The binder covered a largely helical face of small ribosomal subunit protein bS20 from a Candidatus Dojkabacteria bacterium, a surface rich in arginine and lysine. The starting design, an 89-residue minibinder, met it mainly through helices 1 and 4. All structures and effects on binding were computed rather than measured.

Target: MPNLKTSIKDLRQSKKRREYNRARRSSLRNAEHDMRKYIREEDQAAAEKSLPRLYKVIDKAAKTGVIKIQTAARKKSRLSRKVNSLSAPDVKASKKTS

Starting design: SMDYAWYMLGIMEDALEDLAREKRSPGAVRAVARLIARWRAALKSDSPAARRRRVRLGRRVLRILRRVRGDNDNIIDVRDGLQQVLAAQ

## Variant 1

In our computational screen, the binder edits p.Tyr4Asn, p.Trp6Gln and p.Asp14Gln were together predicted to weaken binding greatly. No reliable pose emerged. The original helix 1 residues had packed against target His33, Arg40 and Arg78, respectively, and Asp14 had paired with target Arg36.

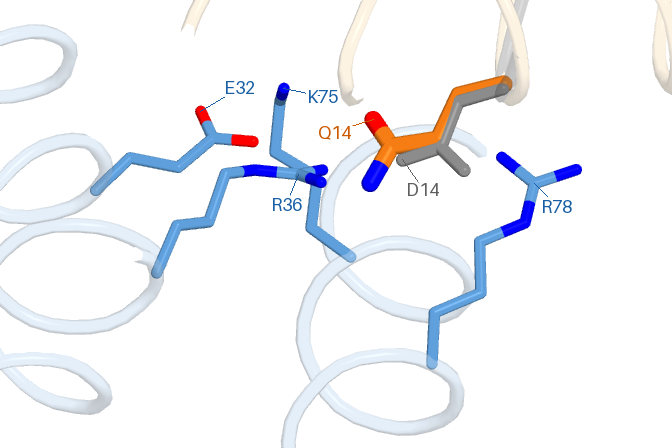
Binder p.Asp14Gln overlaid on the earlier pose (old side chain gray, new orange), with target Glu32, Arg36 and Arg78 in blue. These views use one predicted model apiece and draw its polar contacts as dashes; the text counts only contacts that most of the models share.

## Variant 2

What p.Asp3Thr and p.Tyr7Lys did to predicted binding was weaken it sharply. The complex could not be modelled confidently. Binder Asp3 had formed salt bridges with target Lys37 and Arg40, while Tyr7 had lain against target Glu32, His33 and Arg36. Both edits made the binder more positive, plausibly unsuitable for this basic surface.

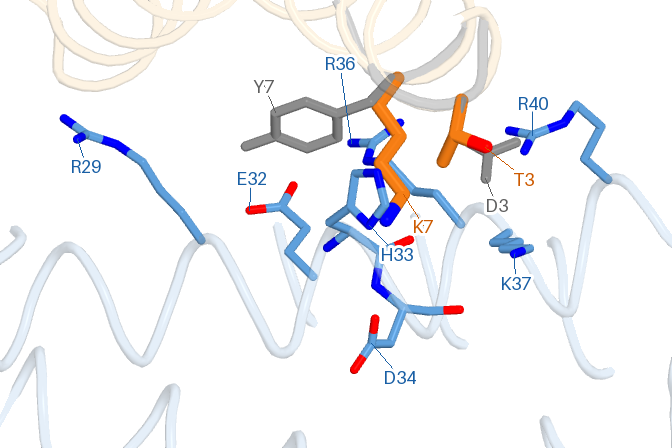
Binder p.Asp3Thr and p.Tyr7Lys overlaid on the earlier pose, near target His33, Arg36 and Lys37.

## Variant 3

If p.Tyr7His, p.Asp14Ala and p.Glu17Pro were made, binding would probably be severely compromised. The pose was uncertain. The edits removed acids that had paired with target Arg36 and Arg78, and proline may have distorted helix 1.

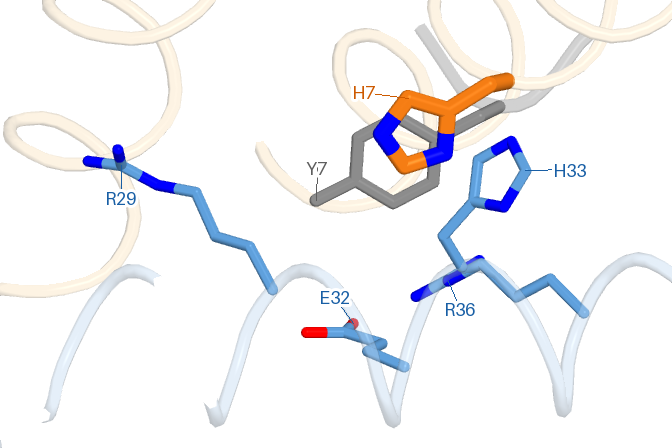
Binder p.Tyr7His overlaid on the earlier pose, near target Glu32, His33 and Arg36.

## Variant 4

The p.Tyr4Leu, p.Gly10Tyr and p.Arg21Gln substitutions reduced predicted affinity. Binder Tyr10 packed against target Arg36, and Gln21 replaced a like-charge approach to target Arg74 with a hydrogen bond. However, position 4 left target His33, and salt bridges to target Arg29, Arg36 and Lys37 disappeared, apparently outweighing the gains.

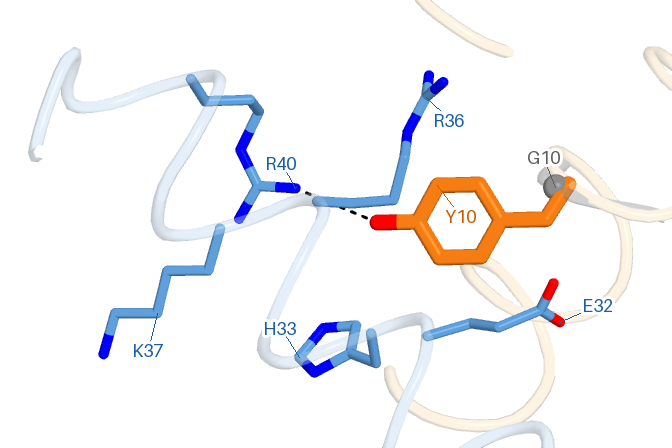
Binder p.Gly10Tyr near target Arg36 and Arg40, with the old binder overlaid on the new pose.

## Variant 5

For p.Ile76Gly and p.Leu86Glu, both in helix 4, the computed verdict was strongly favorable, and this became the working design. Binder Ile76 had packed against target Arg25, which glycine only grazed; position 86 made no lasting contact either way. Binder Asp80 and Gln84 gained packing against target Arg25 and Arg29, respectively, although several polar contacts elsewhere were lost. Reduced bulk or added negative charge may have helped, but the contacts did not clearly explain the gain.

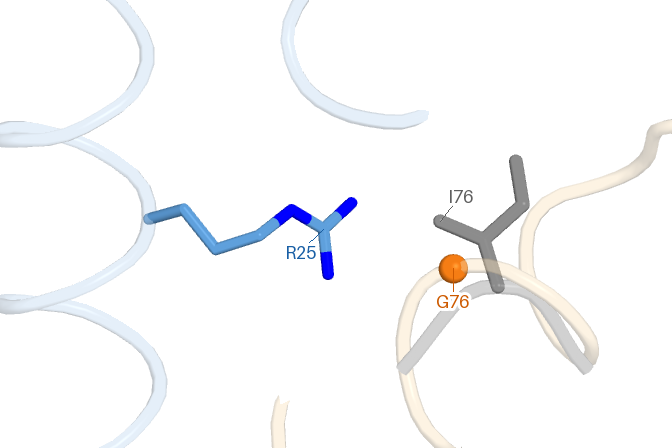
Binder p.Ile76Gly beside target Arg25.

## Variant 6

Our screen predicted that p.Tyr7Ile, p.Asp14Pro and p.Asp73Asn would weaken binding greatly. No dependable pose was found. Binder Tyr7 had spanned target Arg29, Glu32, His33 and Arg36; Asp14 had bridged target Arg36 and Arg78; and Asp73 had hydrogen-bonded to target Thr71 and the Lys68 backbone. Any of these edits could have been responsible.

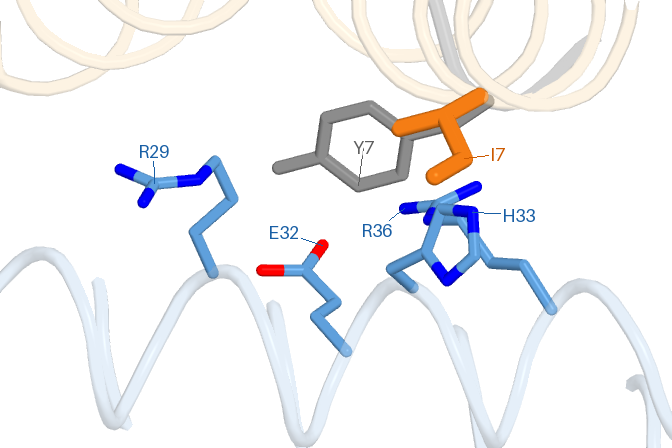
Binder p.Tyr7Ile overlaid on the earlier pose, near target Arg29, His33 and Arg36.

## Variant 7

The effect of p.Asp73Ile, p.Asp77Ala and p.Asp80Thr on modelled binding was a large loss. Binder Ile73 packed against target Val66 and Ile67 without the aspartate's hydrogen bonds, while positions 77 and 80 gave up salt bridges to target Arg25, Lys75 and Arg29. Nonpolar contact seemed a poor replacement for the acids of helix 4.

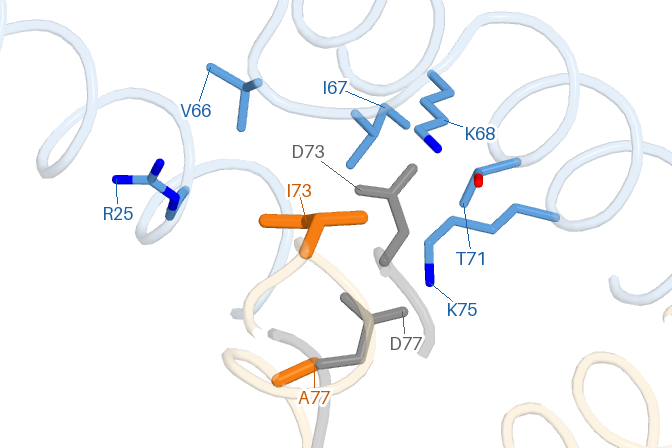
Binder p.Asp73Ile and p.Asp77Ala near target Arg25, Ile67, Thr71 and Lys75.

## Variant 8

With p.Tyr7Phe and p.Arg21Ala, binding would probably be essentially untouched, and the working design was retained. Binder Phe7 kept all the tyrosine's packing partners, suggesting that the ring mattered more than the hydroxyl. Ala21 removed a positive charge near target Arg78, without evident benefit.

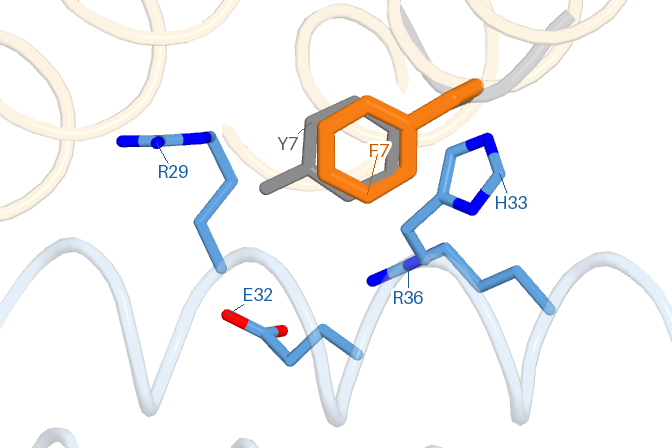
Binder p.Tyr7Phe against target Arg29, Glu32, His33 and Arg36.

## Variant 9

The p.Tyr4Phe and p.Tyr7Trp substitutions greatly reduced predicted affinity. Binder Phe4 still met target His33, but Trp7 lost target Glu32, and binder Asp80 no longer packed against target Arg25. The larger ring may have fitted poorly, although these modest changes hardly explained so large a drop.

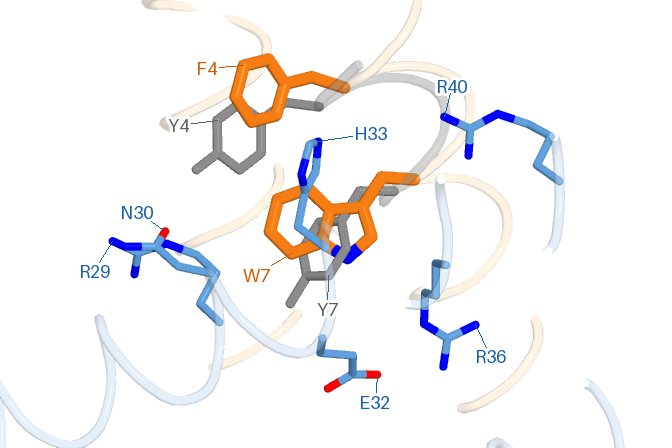
Binder p.Tyr4Phe and p.Tyr7Trp near target Arg29, His33 and Arg36.

## Variant 10

Looking at p.Asp3Ala, p.Glu17Asp and p.Asp80Asn, the computed verdict was strongly unfavorable. No trustworthy pose remained. The edits neutralized the partners of target Lys37, Arg40 and Arg29 and shortened an acid reaching target Arg78, potentially loosening both helices.

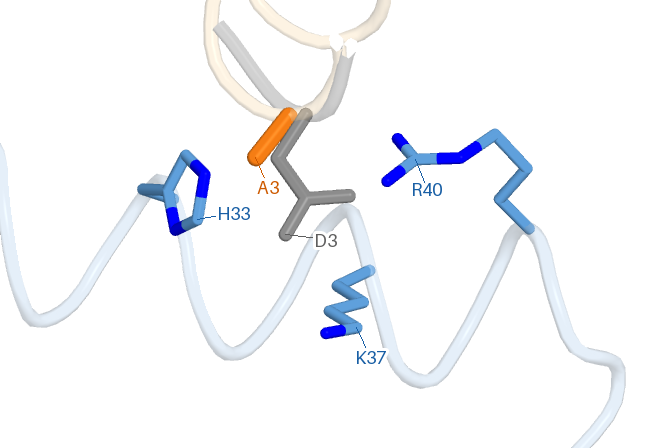
Binder p.Asp3Ala overlaid on the earlier pose, near target Lys37 and Arg40.

## Variant 11

In the screen, p.Tyr7Asp and p.Gln84Lys were predicted to weaken binding. Binder Asp7 formed a hydrogen bond with target His33 and a salt bridge with target Arg36, but covered less surface than the ring. Position 84 lost its packing against target Arg29, which may have repelled the lysine.

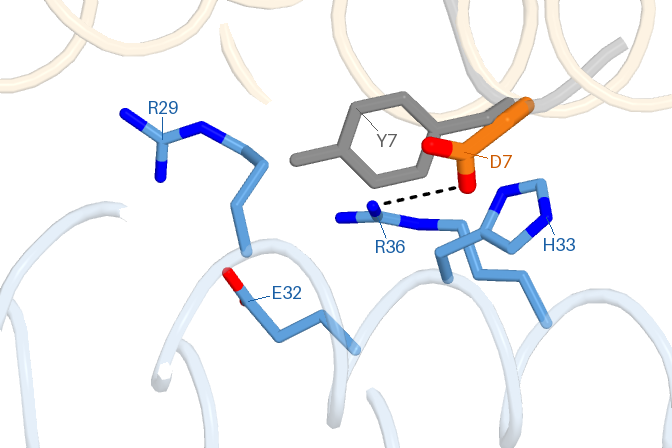
Binder p.Tyr7Asp near target His33 and Arg36.

## Variant 12

What p.Tyr4Leu, p.Ile11His and p.Asp80Glu did to predicted binding was weaken it substantially. Leucine at binder position 4 again lost target His33, and His11, like isoleucine, only brushed the target. Binder Glu80 kept the salt bridge to target Arg29 but not the packing against target Arg25. Preserving the acids was apparently not enough.

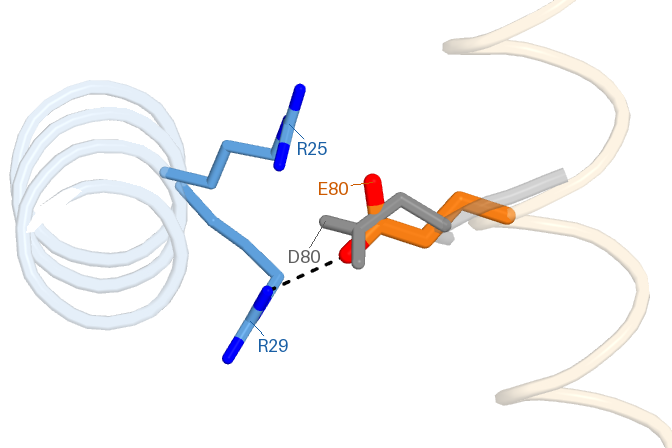
Binder p.Asp80Glu near target Arg25 and Arg29.

## Variant 13

If p.Ile11Ser and p.Asp80Leu were made, binding would probably be badly compromised. Binder Leu80 packed against target Arg29 but could not pair with its charge. Ser11 lost touch with the target, and binder Tyr7 came away from target Glu32 and Arg36, hinting that Ile11 had supported the ring.

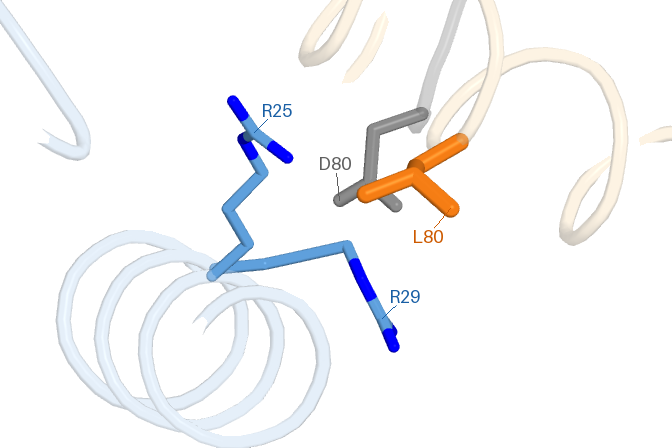
Binder p.Asp80Leu near target Arg25 and Arg29.

## Variant 14

The p.Gly10Glu, p.Ala28Gly and p.Arg69Ser substitutions enhanced predicted affinity and were carried into the working design. Where glycine had grazed target Arg36, binder Glu10 packed against it and formed salt bridges with both it and target Arg40, which binder Asp3 relinquished. Binder Tyr4 gained a hydrogen bond to target Asn30. Positions 28 (helix 2) and 69 (a loop) made no persistent target contact, so Glu10 was a plausible contributor, though never tested alone.

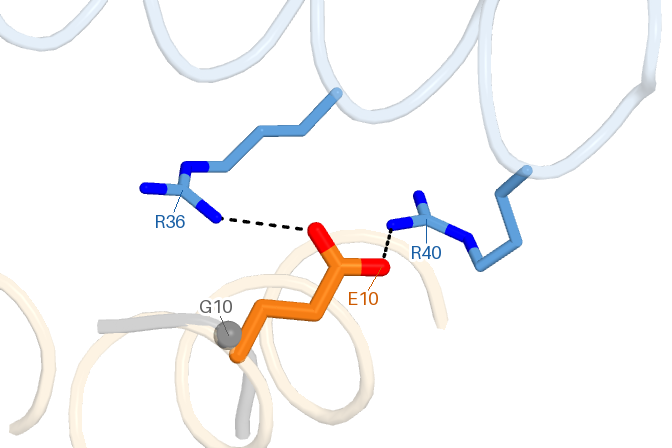
Binder p.Gly10Glu beside target Arg36 and Arg40.

## Variant 15

For p.Asp3Ser and p.Glu10Val, the computed verdict was strongly unfavorable. The binder adopted a different pose, with Ser3 against target Leu86 and Val10 against target Arg81 and Lys82. The lost salt bridges to target Arg36, Lys37 and Arg40 had probably helped position helix 1.

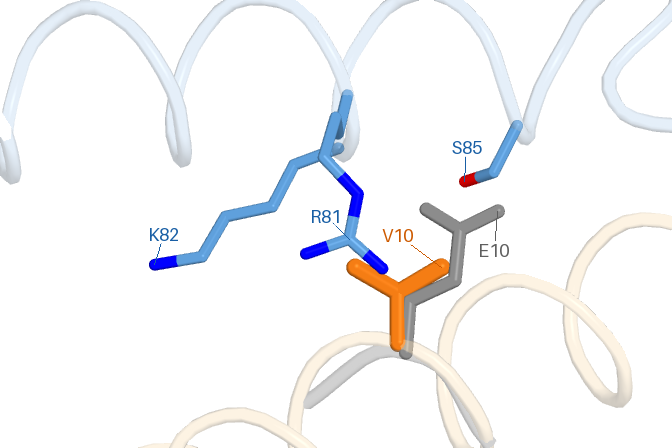
Binder p.Glu10Val near target Arg81 and Lys82, with the old binder overlaid on the new pose.

## Variant 16

Our screen predicted that p.Glu17Arg, p.Arg21Ala and p.Asp77Gln would leave binding roughly unchanged, so none was adopted. Binder Arg17 traded a salt bridge with target Arg78 for packing and a like-charge approach, while Ala21 removed such an approach. Binder Asp77 had paired with target Lys75 but lain near the acidic target Glu32; glutamine hydrogen-bonded to both. Gains and losses may have cancelled.

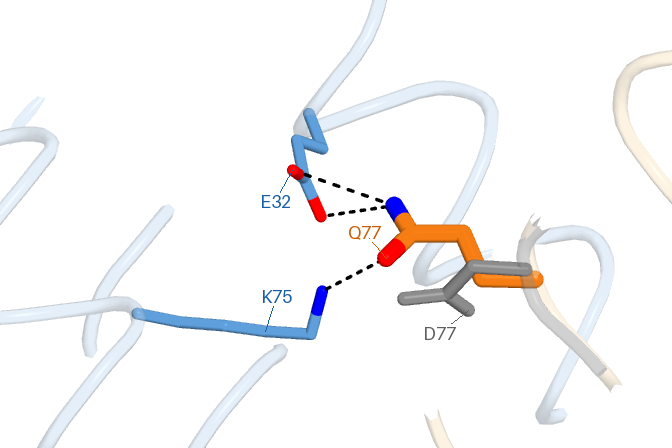
Binder p.Asp77Gln near target Glu32 and Lys75.

## Variant 17

The effect of p.Asp73Met and p.Asp77Gln on modelled binding was a steep decline. Binder Gln77 made the same hydrogen bonds as in the previous variant, pointing suspicion at Met73. Methionine kept the packing against target Ile67 and Thr71 but lost the hydrogen bonds to target Thr71 and the Lys68 backbone.

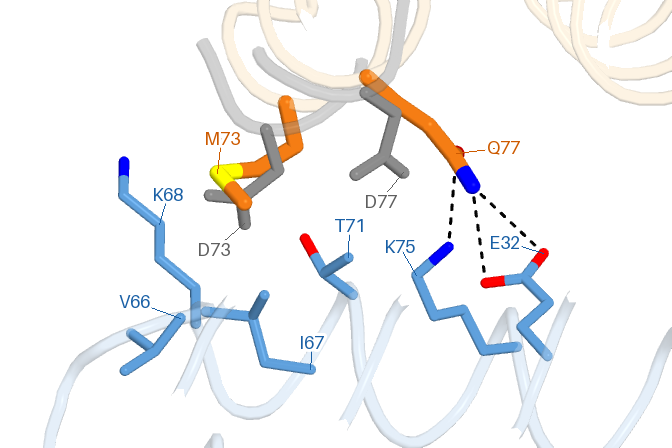
Binder p.Asp73Met and p.Asp77Gln near target Glu32, Lys68, Thr71 and Lys75.

## Variant 18

With p.Trp6Gln, p.Tyr7Met and p.Arg21Asn, binding would probably be compromised. Binder Gln6 still packed against target Arg40, but Met7 lost target Arg29, Asn21 made no lasting contact, and binder Tyr4 lost its hydrogen bond to target Asn30. Flexible side chains may have fitted less snugly than the rings.

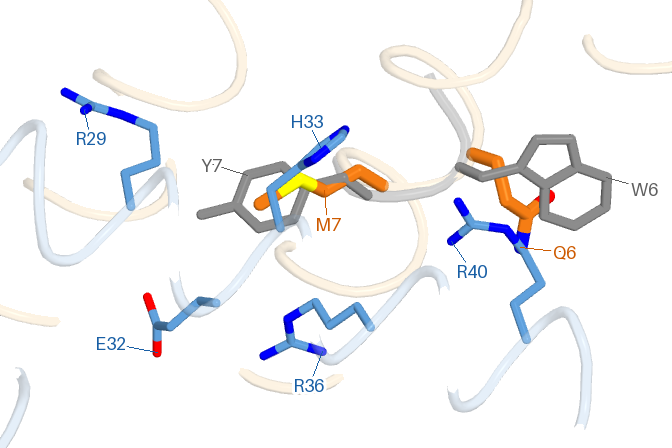
Binder p.Trp6Gln and p.Tyr7Met near target Arg29, His33, Arg36 and Arg40.

## The resulting interface

Variant 14 was the best design overall, combining p.Gly10Glu, p.Ala28Gly, p.Arg69Ser, p.Ile76Gly and p.Leu86Glu. Its interface was confidently modelled, and its predicted binding far exceeded that of the starting design.

Final design: SMDYAWYMLEIMEDALEDLAREKRSPGGVRAVARLIARWRAALKSDSPAARRRRVRLGRRVLRILRRVSGDNDNIGDVRDGLQQVEAAQ

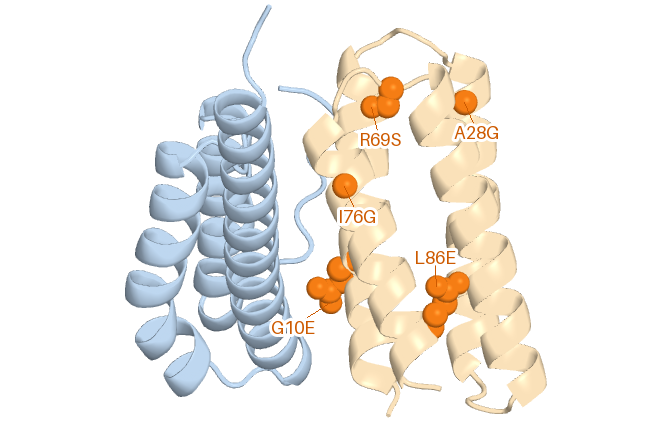
The final complex, with the target pale blue, the binder pale orange and side chains differing from the start as orange spheres.

Although edits were always tested in groups, the predictions favored an acidic binder with a compact aromatic patch. On helix 1, binder Asp3 faced target Lys37, Glu10 bridged target Arg36 and Arg40, and Asp14 and the unedited Asp18 served target Arg36, Arg74 and Arg78. Binder position 7 suited tyrosine or phenylalanine against target Arg29, Glu32, His33 and Arg36, flanked by Tyr4 at target His33 and Trp6 at target Arg40.

On helix 4, the predictions favored binder Asp73 for hydrogen bonding to target Thr71 and the Lys68 backbone, and an acid or possibly glutamine at position 77 for target Lys75. Binder Gly76, Asp80 and Gln84 were the preferred combination near target Arg25 and Arg29. Positions 17 and 21 appeared more tolerant. The predictions argued against proline in helix 1, hydrophobic replacements for the central acids, removal of several acids at once, and either tryptophan or a nonaromatic residue at position 7.